Q: The target is a GntR-family transcriptional regulator from Coxiella: MMRWDDKKPIYQQLRDKIVEAIIDGSYVEGEMIPSIRKISTEYQINPLTVSKAYQSLLDDNVIEKRRGLGMLVKAGARQRLLTQEKQYFLKKQWPQIKNKLERLGIDLKELLK

The starting antibody Fv, numbered sequentially along each chain, is: VH: EVQLLESGPELVRLGASVKVSCKASGYTFGLLNVYWVKQSHGKSLEWIGYITIDSGYASYNQKFKGKATLTVDKSSSTAFMHLNSLTSEDSAVYYCARTAVLPGESVPMAYWGQGTSVTVSS VL: DIVMTQAAPSVPVTPGESVSISCRSSKSLSKELAPTELYWFLQRPGQSPQLLIYRVSNRASGVPDRFSGSGSGTAFTLRISKVEAEDVGVYYCMQRQHAPPTFGGGTKLDVK

Predicted structure:
């Protein structure tokens, strides 16, 4: 089921879902991802919105366009994305989670059971 | 049309190294990956990793990091897998496989080599 | 790693009969904005694996209509109608939805 968060632009959410698929391994480095038209048609998303999401991935060197083939996941993209996601989690998200655990009196060891 | 020819059978000693080749014939240009798969006697297939032909970037199943090294020689369209520090558990048939390109999609592991038998002897 | 389970290691069959081969994954293979990456291969005696079905239900080039795939989530089926002698071999499912790709243990089709 495709659900959109009203607080974020749809193109950003689409980009994030494609990044998640690359990190998970559903889209593999050196292989094709669906065309803008296929995504737009299959998921009922404005083609300009899909194009904007794909352009952001192109600009960030996550995907590349190859003449005669379409859009491919760029070599090394998965590992770069994993590194970025880990750094963001550890630097931005984990301190806030840790602070909340302390406020609520939750022992992390008990959660790991 | 697309054919993958792997190097011949190898009989090697414990602790030695072996290098398996996979040469593509027919049309195989582009960004298509070469995948490597292990099949031990009496066991299923295990995915080893892949290498991108144009960049030489390799990605590995964690289980095979340190055991297998993937390389490519672009000029001969040949991919290689190097196995080091061989033990009896490395005795297996090793396959290479490649992606097929269809209109609007790529289909991984559509073409397979004939397999290279590696036998590790004491 | 995702475990792919083929509960039947062997299935006896008489030529002309239909058979189904099951494959289950330890985790759902559904993903938004990506097709389900579930594949079927046949390995005939003495041969390398051959791709039969990609992305659940699509026949690879040259694969006869009698082969069909179905399923979703964690449960998948390969159906072979009117089995022929050349269909003998071991059938493997594989997932590529979550790295690393993993294969089922195989189901041998024993043609009587």

A: All structures and binding outcomes here are computed predictions, and none has been measured.

Q: Does light-chain P35D/A99W undermine what the starting design does well?

A: No, it is predicted to keep pace, so the start remains the working design. In CDR-L1, Asp35 trades packing on target Tyr27 for a salt bridge with Lys38, but sits near the like-charged Glu42. In CDR-L3, Trp99 keeps the backbone hydrogen bond to target Asp24 and adds packing on Arg78. Gains and costs may cancel.

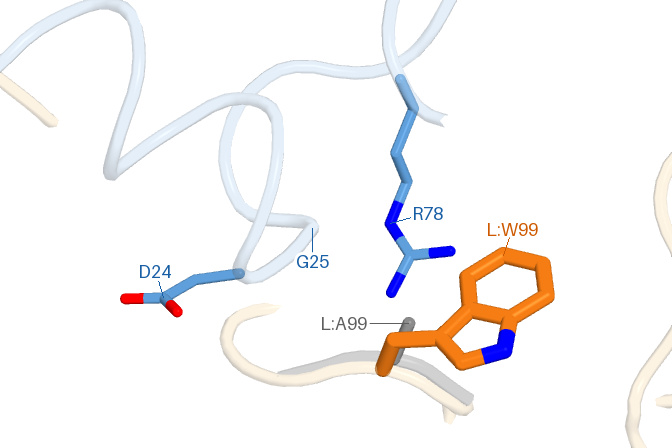
Light-chain A99W near target Asp24, Gly25 and Arg78, with the old side chain gray, the new one orange and target residues blue. Throughout, dashed lines are the polar contacts of just the one model drawn; the text goes by what most predictions agree on, which may be fewer bonds.

Q: Can light-chain A34V/Q97I be regarded as beneficial?

A: No, it is predicted to be inconsequential and is set aside. Val34 extends its packing from target Tyr27 to Ser26, while Ile97 keeps only one of glutamine's three hydrogen bonds to Ser26.

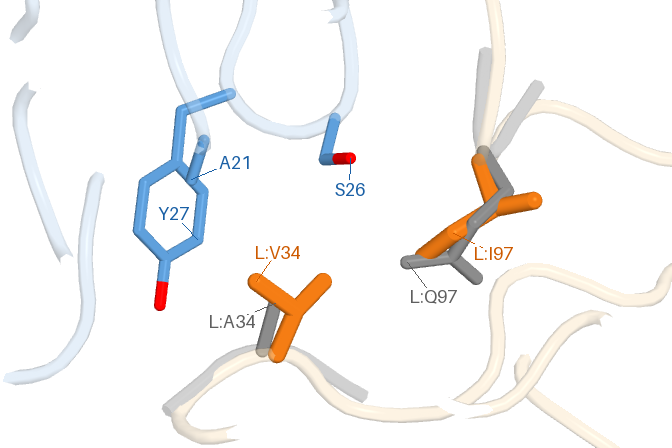
Light-chain A34V/Q97I beside target Ala21, Ser26 and Tyr27.

Q: Does the mutant with heavy-chain L31N/N33L and light-chain E32Q/A34L retain less affinity?

A: Yes, less is predicted. In CDR-H1, Asn31 loses leucine's packing on target Arg66 and Leu72, and Leu33 cannot make asparagine's hydrogen bond to the Glu29 backbone. Light-chain Gln32 reduces a salt bridge with target Lys17 to a hydrogen bond. These losses probably outweigh Leu34's added packing on target Ala21.

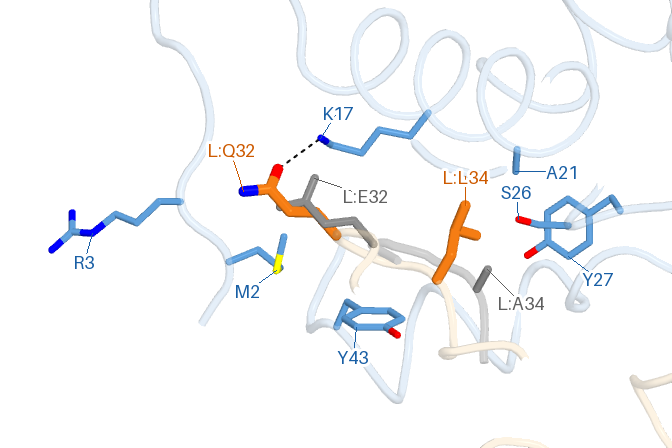
Light-chain E32Q/A34L near target Met2, Lys17, Ala21 and Tyr27.

Q: Would heavy-chain T52V with light-chain E32D/A99R hurt the binder's grip?

A: No, the predicted grip improves, and this becomes the working design. In CDR-H2, Val52 rests against target Glu29 and Gly30, which threonine only grazed. The shorter Asp32 keeps the salt bridge to target Lys17 and now packs against it too. Arg99 packs on target Arg78 despite their shared charge. Closer packing may explain the gain, though no single substitution can be credited.

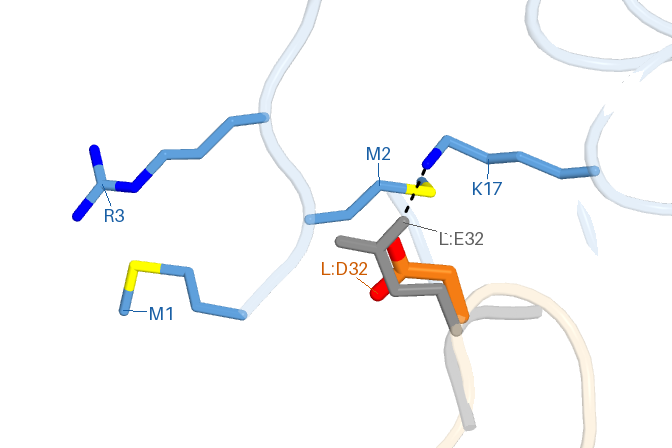
Light-chain E32D near target Met2 and Lys17.

Q: Is heavy-chain D54S/V101I with light-chain A34V going to bind worse?

A: No, about equally by prediction, so the working design stands. Ser54 gives up the salt bridge to target Arg66, suggesting that it is dispensable or offset by Val34 reaching target Ser26. In CDR-H3, Ile101 only brushes target Leu69, much like valine.

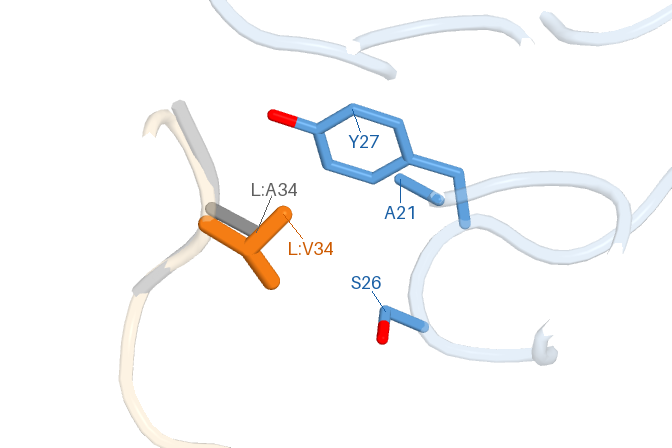
Light-chain A34V beside target Ala21, Ser26 and Tyr27.

Q: If the binder carried heavy-chain D54N/Y57R and light-chain D32E/R96S, would binding get stronger?

A: No, it is predicted to weaken sharply, and the pose shifts. Ser96 loses arginine's salt bridge to target Glu31 and its packing on Val28. Arg57 loses tyrosine's contact with target Glu29, and Asn54 the bridge to Arg66. Glu32 still pairs with target Lys17. Since the Arg66 bridge was lost harmlessly before, positions 96 and 57 are the likelier causes.

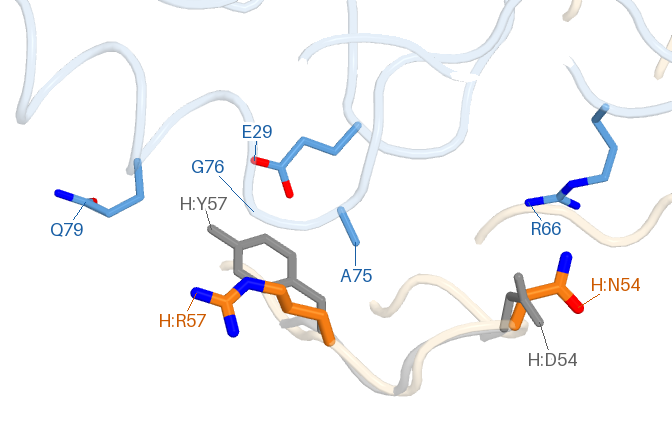
Heavy-chain Y57R/D54N near target Glu29, Arg66, Ala75 and Gly76.

Q: Does heavy-chain L31Y/D54E undermine the working design?

A: No, it is expected to keep pace, and is not adopted. Tyr31 packs on target Leu69 as leucine does, and the longer Glu54 preserves the salt bridge to Arg66.

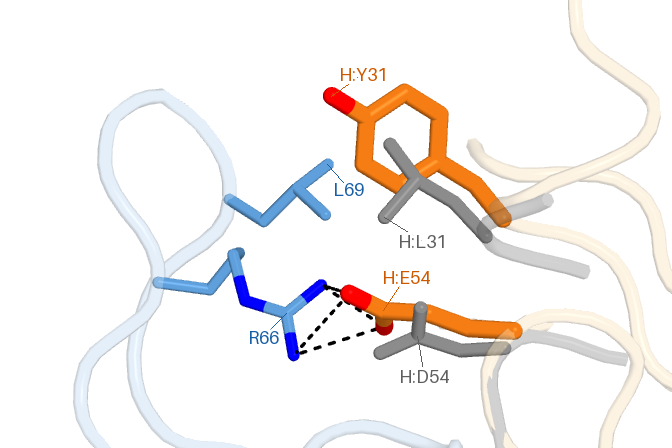
Heavy-chain L31Y/D54E beside target Arg66 and Leu69.

Q: Can heavy-chain G104E with light-chain P35G be regarded as beneficial?

A: Yes, it is predicted to help, and both substitutions carry forward. Glycine at 104 hardly reached the target, whereas glutamate hydrogen-bonds to target Ser35. Light-chain Gly35 gives up only a faint contact with target Tyr27. Heavy-chain Asn33 and Tyr35 also close in on target Glu31, so the benefit may be partly indirect.

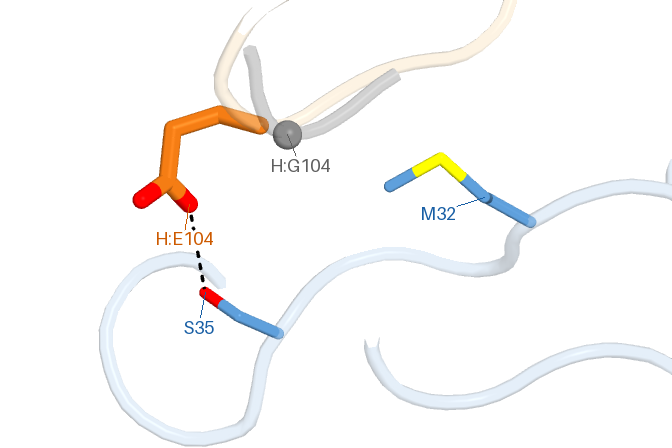
Heavy-chain G104E near target Met32 and Ser35.

Q: Does the heavy-chain N33Y/T99H/E104Q mutant retain less affinity?

A: Yes, far less in the prediction. His99 loses threonine's hydrogen bond and packing with target Glu31. Tyr33 still bonds to Glu31 but not to the Glu29 backbone, and Gln104 drops the bond to target Ser35. The larger rings may fit poorly around Glu31.

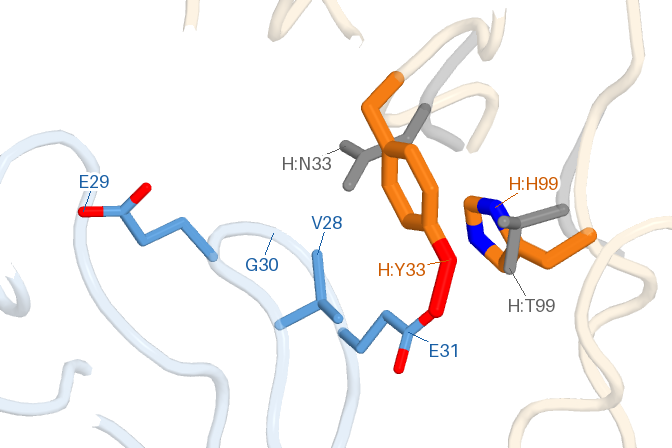
Heavy-chain N33Y/T99H near target Val28, Glu29, Gly30 and Glu31.

Q: Would heavy-chain V52R/E104G with light-chain L33I hurt the grip?

A: Yes, predicted binding weakens greatly. Arg52 gains a salt bridge with target Glu64 but puts positive charge near Arg66, and Gly104 forfeits the bond to Ser35. Ile33 keeps most of leucine's contacts with the target's largely nonpolar pocket but misses Ile18, and its backbone bond moves from Tyr43 to Tyr27. Any of the three could contribute.

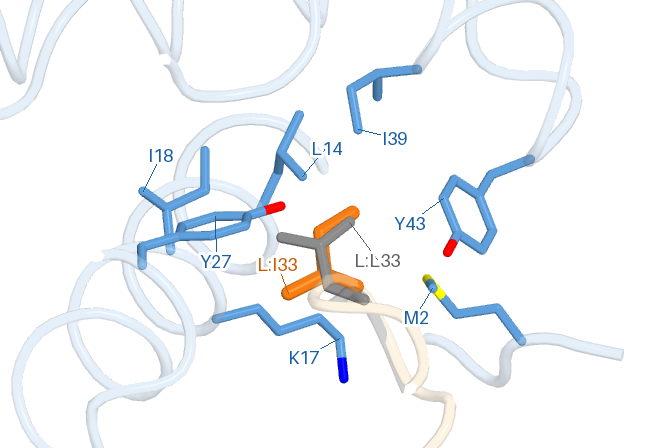
Light-chain L33I among target Met2, Leu14, Lys17, Ile18, Tyr27, Ile39 and Tyr43.

Q: Is heavy-chain P103G with light-chain H98Q going to bind worse?

A: No, predicted binding is about equal, and the working design stays. Position 103 makes no lasting contact either way, and 98 merely skims target Asp24. Heavy-chain Asn33 loses its hold on target Glu31, perhaps balanced by a new salt bridge from heavy-chain Glu105 to target Lys38.

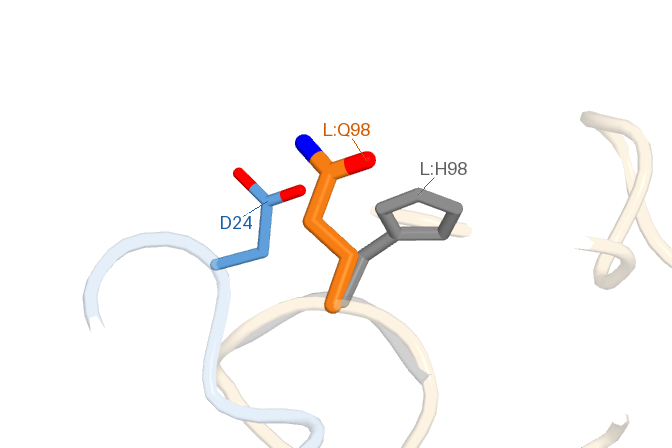
Light-chain H98Q beside target Asp24.

Q: With heavy-chain N33H/S59D and light-chain L33Y, would binding get stronger?

A: No, it is expected to be much weaker. Light-chain Tyr33 loses target Leu14, Ile18, Ile39 and Tyr43 and lies against Glu20 and Ala21 instead, as though too large for the pocket. Heavy-chain His33 keeps target Glu31 but loses the Glu29 backbone bond. Asp59, like serine, scarcely meets the target.

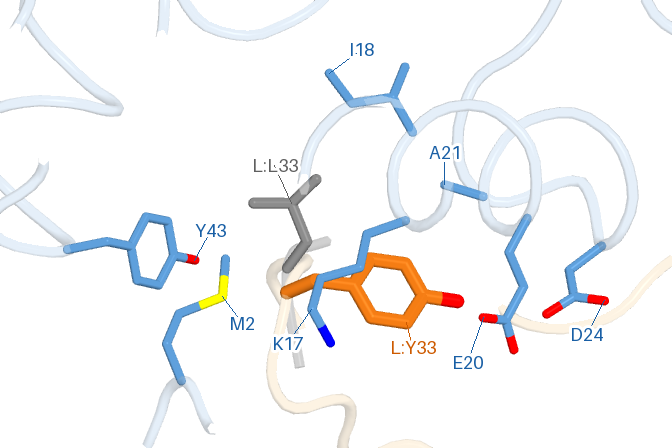
Light-chain L33Y near target Met2, Lys17, Glu20, Ala21 and Tyr43.

Q: Does heavy-chain T99R/S106N undermine the working design?

A: Yes, the prediction is worse. Arg99 forms no salt bridge with target Glu31 and loses threonine's hydrogen bond to it. Asn106 loses serine's packing and hydrogen bond to the backbone of target Met32. Short hydroxyl side chains seem to suit these CDR-H3 positions.

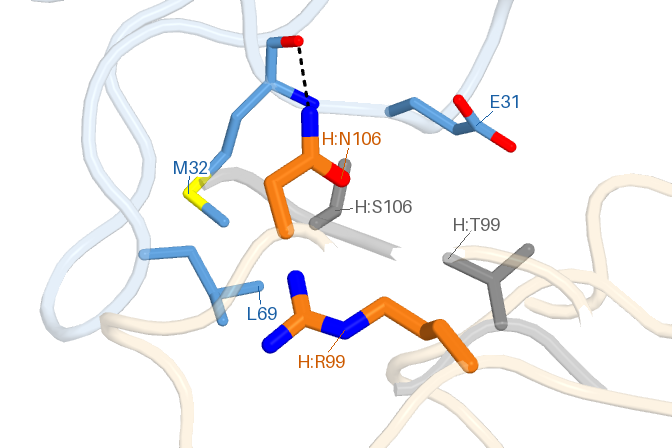
Heavy-chain S106N/T99R near target Glu31, Met32 and Leu69.

Q: Can heavy-chain Y35F/Y57R with light-chain A34D be regarded as beneficial?

A: No, it is predicted to be highly detrimental. Phe35 lacks the hydroxyl that bonded to target Glu31. Arg57 gains a salt bridge with target Glu29 but loses packing on Ala75. Asp34 still touches target Tyr27, placing charge against an aromatic ring. Both Y57R mutants fare badly, though neither isolates it.

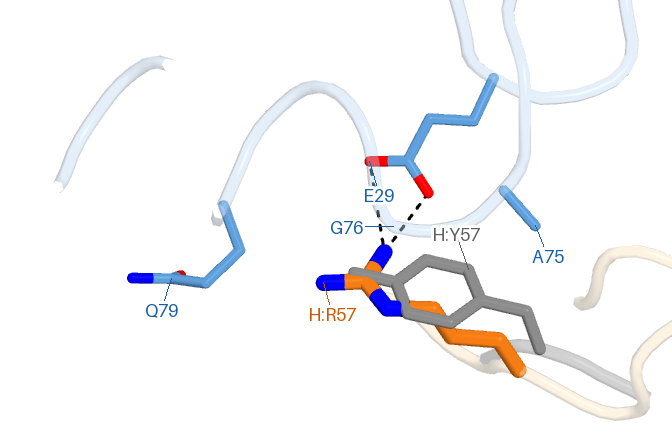
Heavy-chain Y57R near target Glu29, Ala75 and Gly76.

Q: Does heavy-chain L31M with light-chain A34V/Q97I/P101I retain less affinity?

A: No, it is predicted to hold more, and becomes the working design. Val34 and light-chain Lys31 both gain packing on target Ser26, while Ile97 keeps one of two hydrogen bonds to it. Met31 and Ile101, like their predecessors, have no stable target contact. A34V/Q97I made no difference earlier, so the contacts do not fully explain this gain.

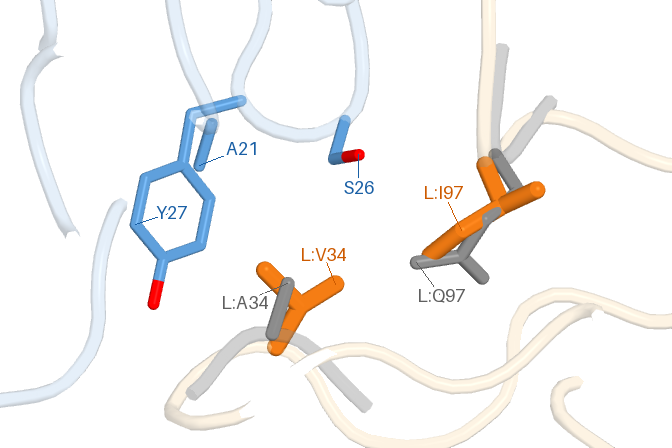
Light-chain A34V/Q97I beside target Ala21, Ser26 and Tyr27.

Q: Which design is best overall?

A: That last mutant, predicted to bind far better than the start, with a confidently modelled interface. It carries heavy-chain L31M/T52V/G104E and light-chain E32D/A34V/P35G/Q97I/A99R/P101I: VH: EVQLLESGPELVRLGASVKVSCKASGYTFGMLNVYWVKQSHGKSLEWIGYIVIDSGYASYNQKFKGKATLTVDKSSSTAFMHLNSLTSEDSAVYYCARTAVLPEESVPMAYWGQGTSVTVSS VL: DIVMTQAAPSVPVTPGESVSISCRSSKSLSKDLVGTELYWFLQRPGQSPQLLIYRVSNRASGVPDRFSGSGSGTAFTLRISKVEAEDVGVYYCMQRIHRPITFGGGTKLDVK

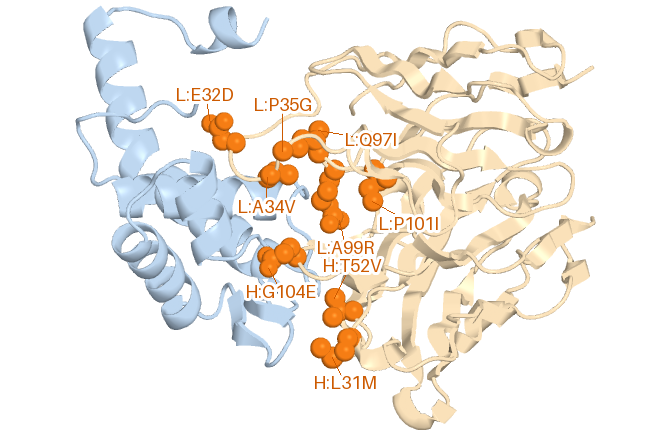
The final complex, with the target pale blue, the binder pale orange and side chains that differ from the start as orange spheres.

Q: What does this target want from a binder?

A: The predictions favor a close polar fit around the target's Glu29 to Met32 loop. Heavy-chain Asn33, Tyr35, Tyr50, Thr99 and Ser106 supply hydrogen bonds, Val52 and Tyr57 supply packing, and light-chain Arg96 pairs with target Glu31.

They also favor light-chain Leu33 in the pocket formed by target Leu14, Ile18, Ile39 and Tyr43. Beside it belong an acid at light-chain 32 for target Lys17, Lys31 for target Asp24, and a small nonpolar residue at 34 for target Tyr27. Heavy-chain Glu104 arrives with an improvement, although its bond to target Ser35 is not evident in the final model. Heavy-chain 31 and 54 tolerate several side chains.

The changes to avoid, judging from combined substitutions, are bulkier residues at heavy-chain 33, 99 and 106 or light-chain 33, arginine at heavy-chain 52 or 57, and removal of the groups that bond to target Glu31 from heavy-chain Tyr35 or light-chain Arg96.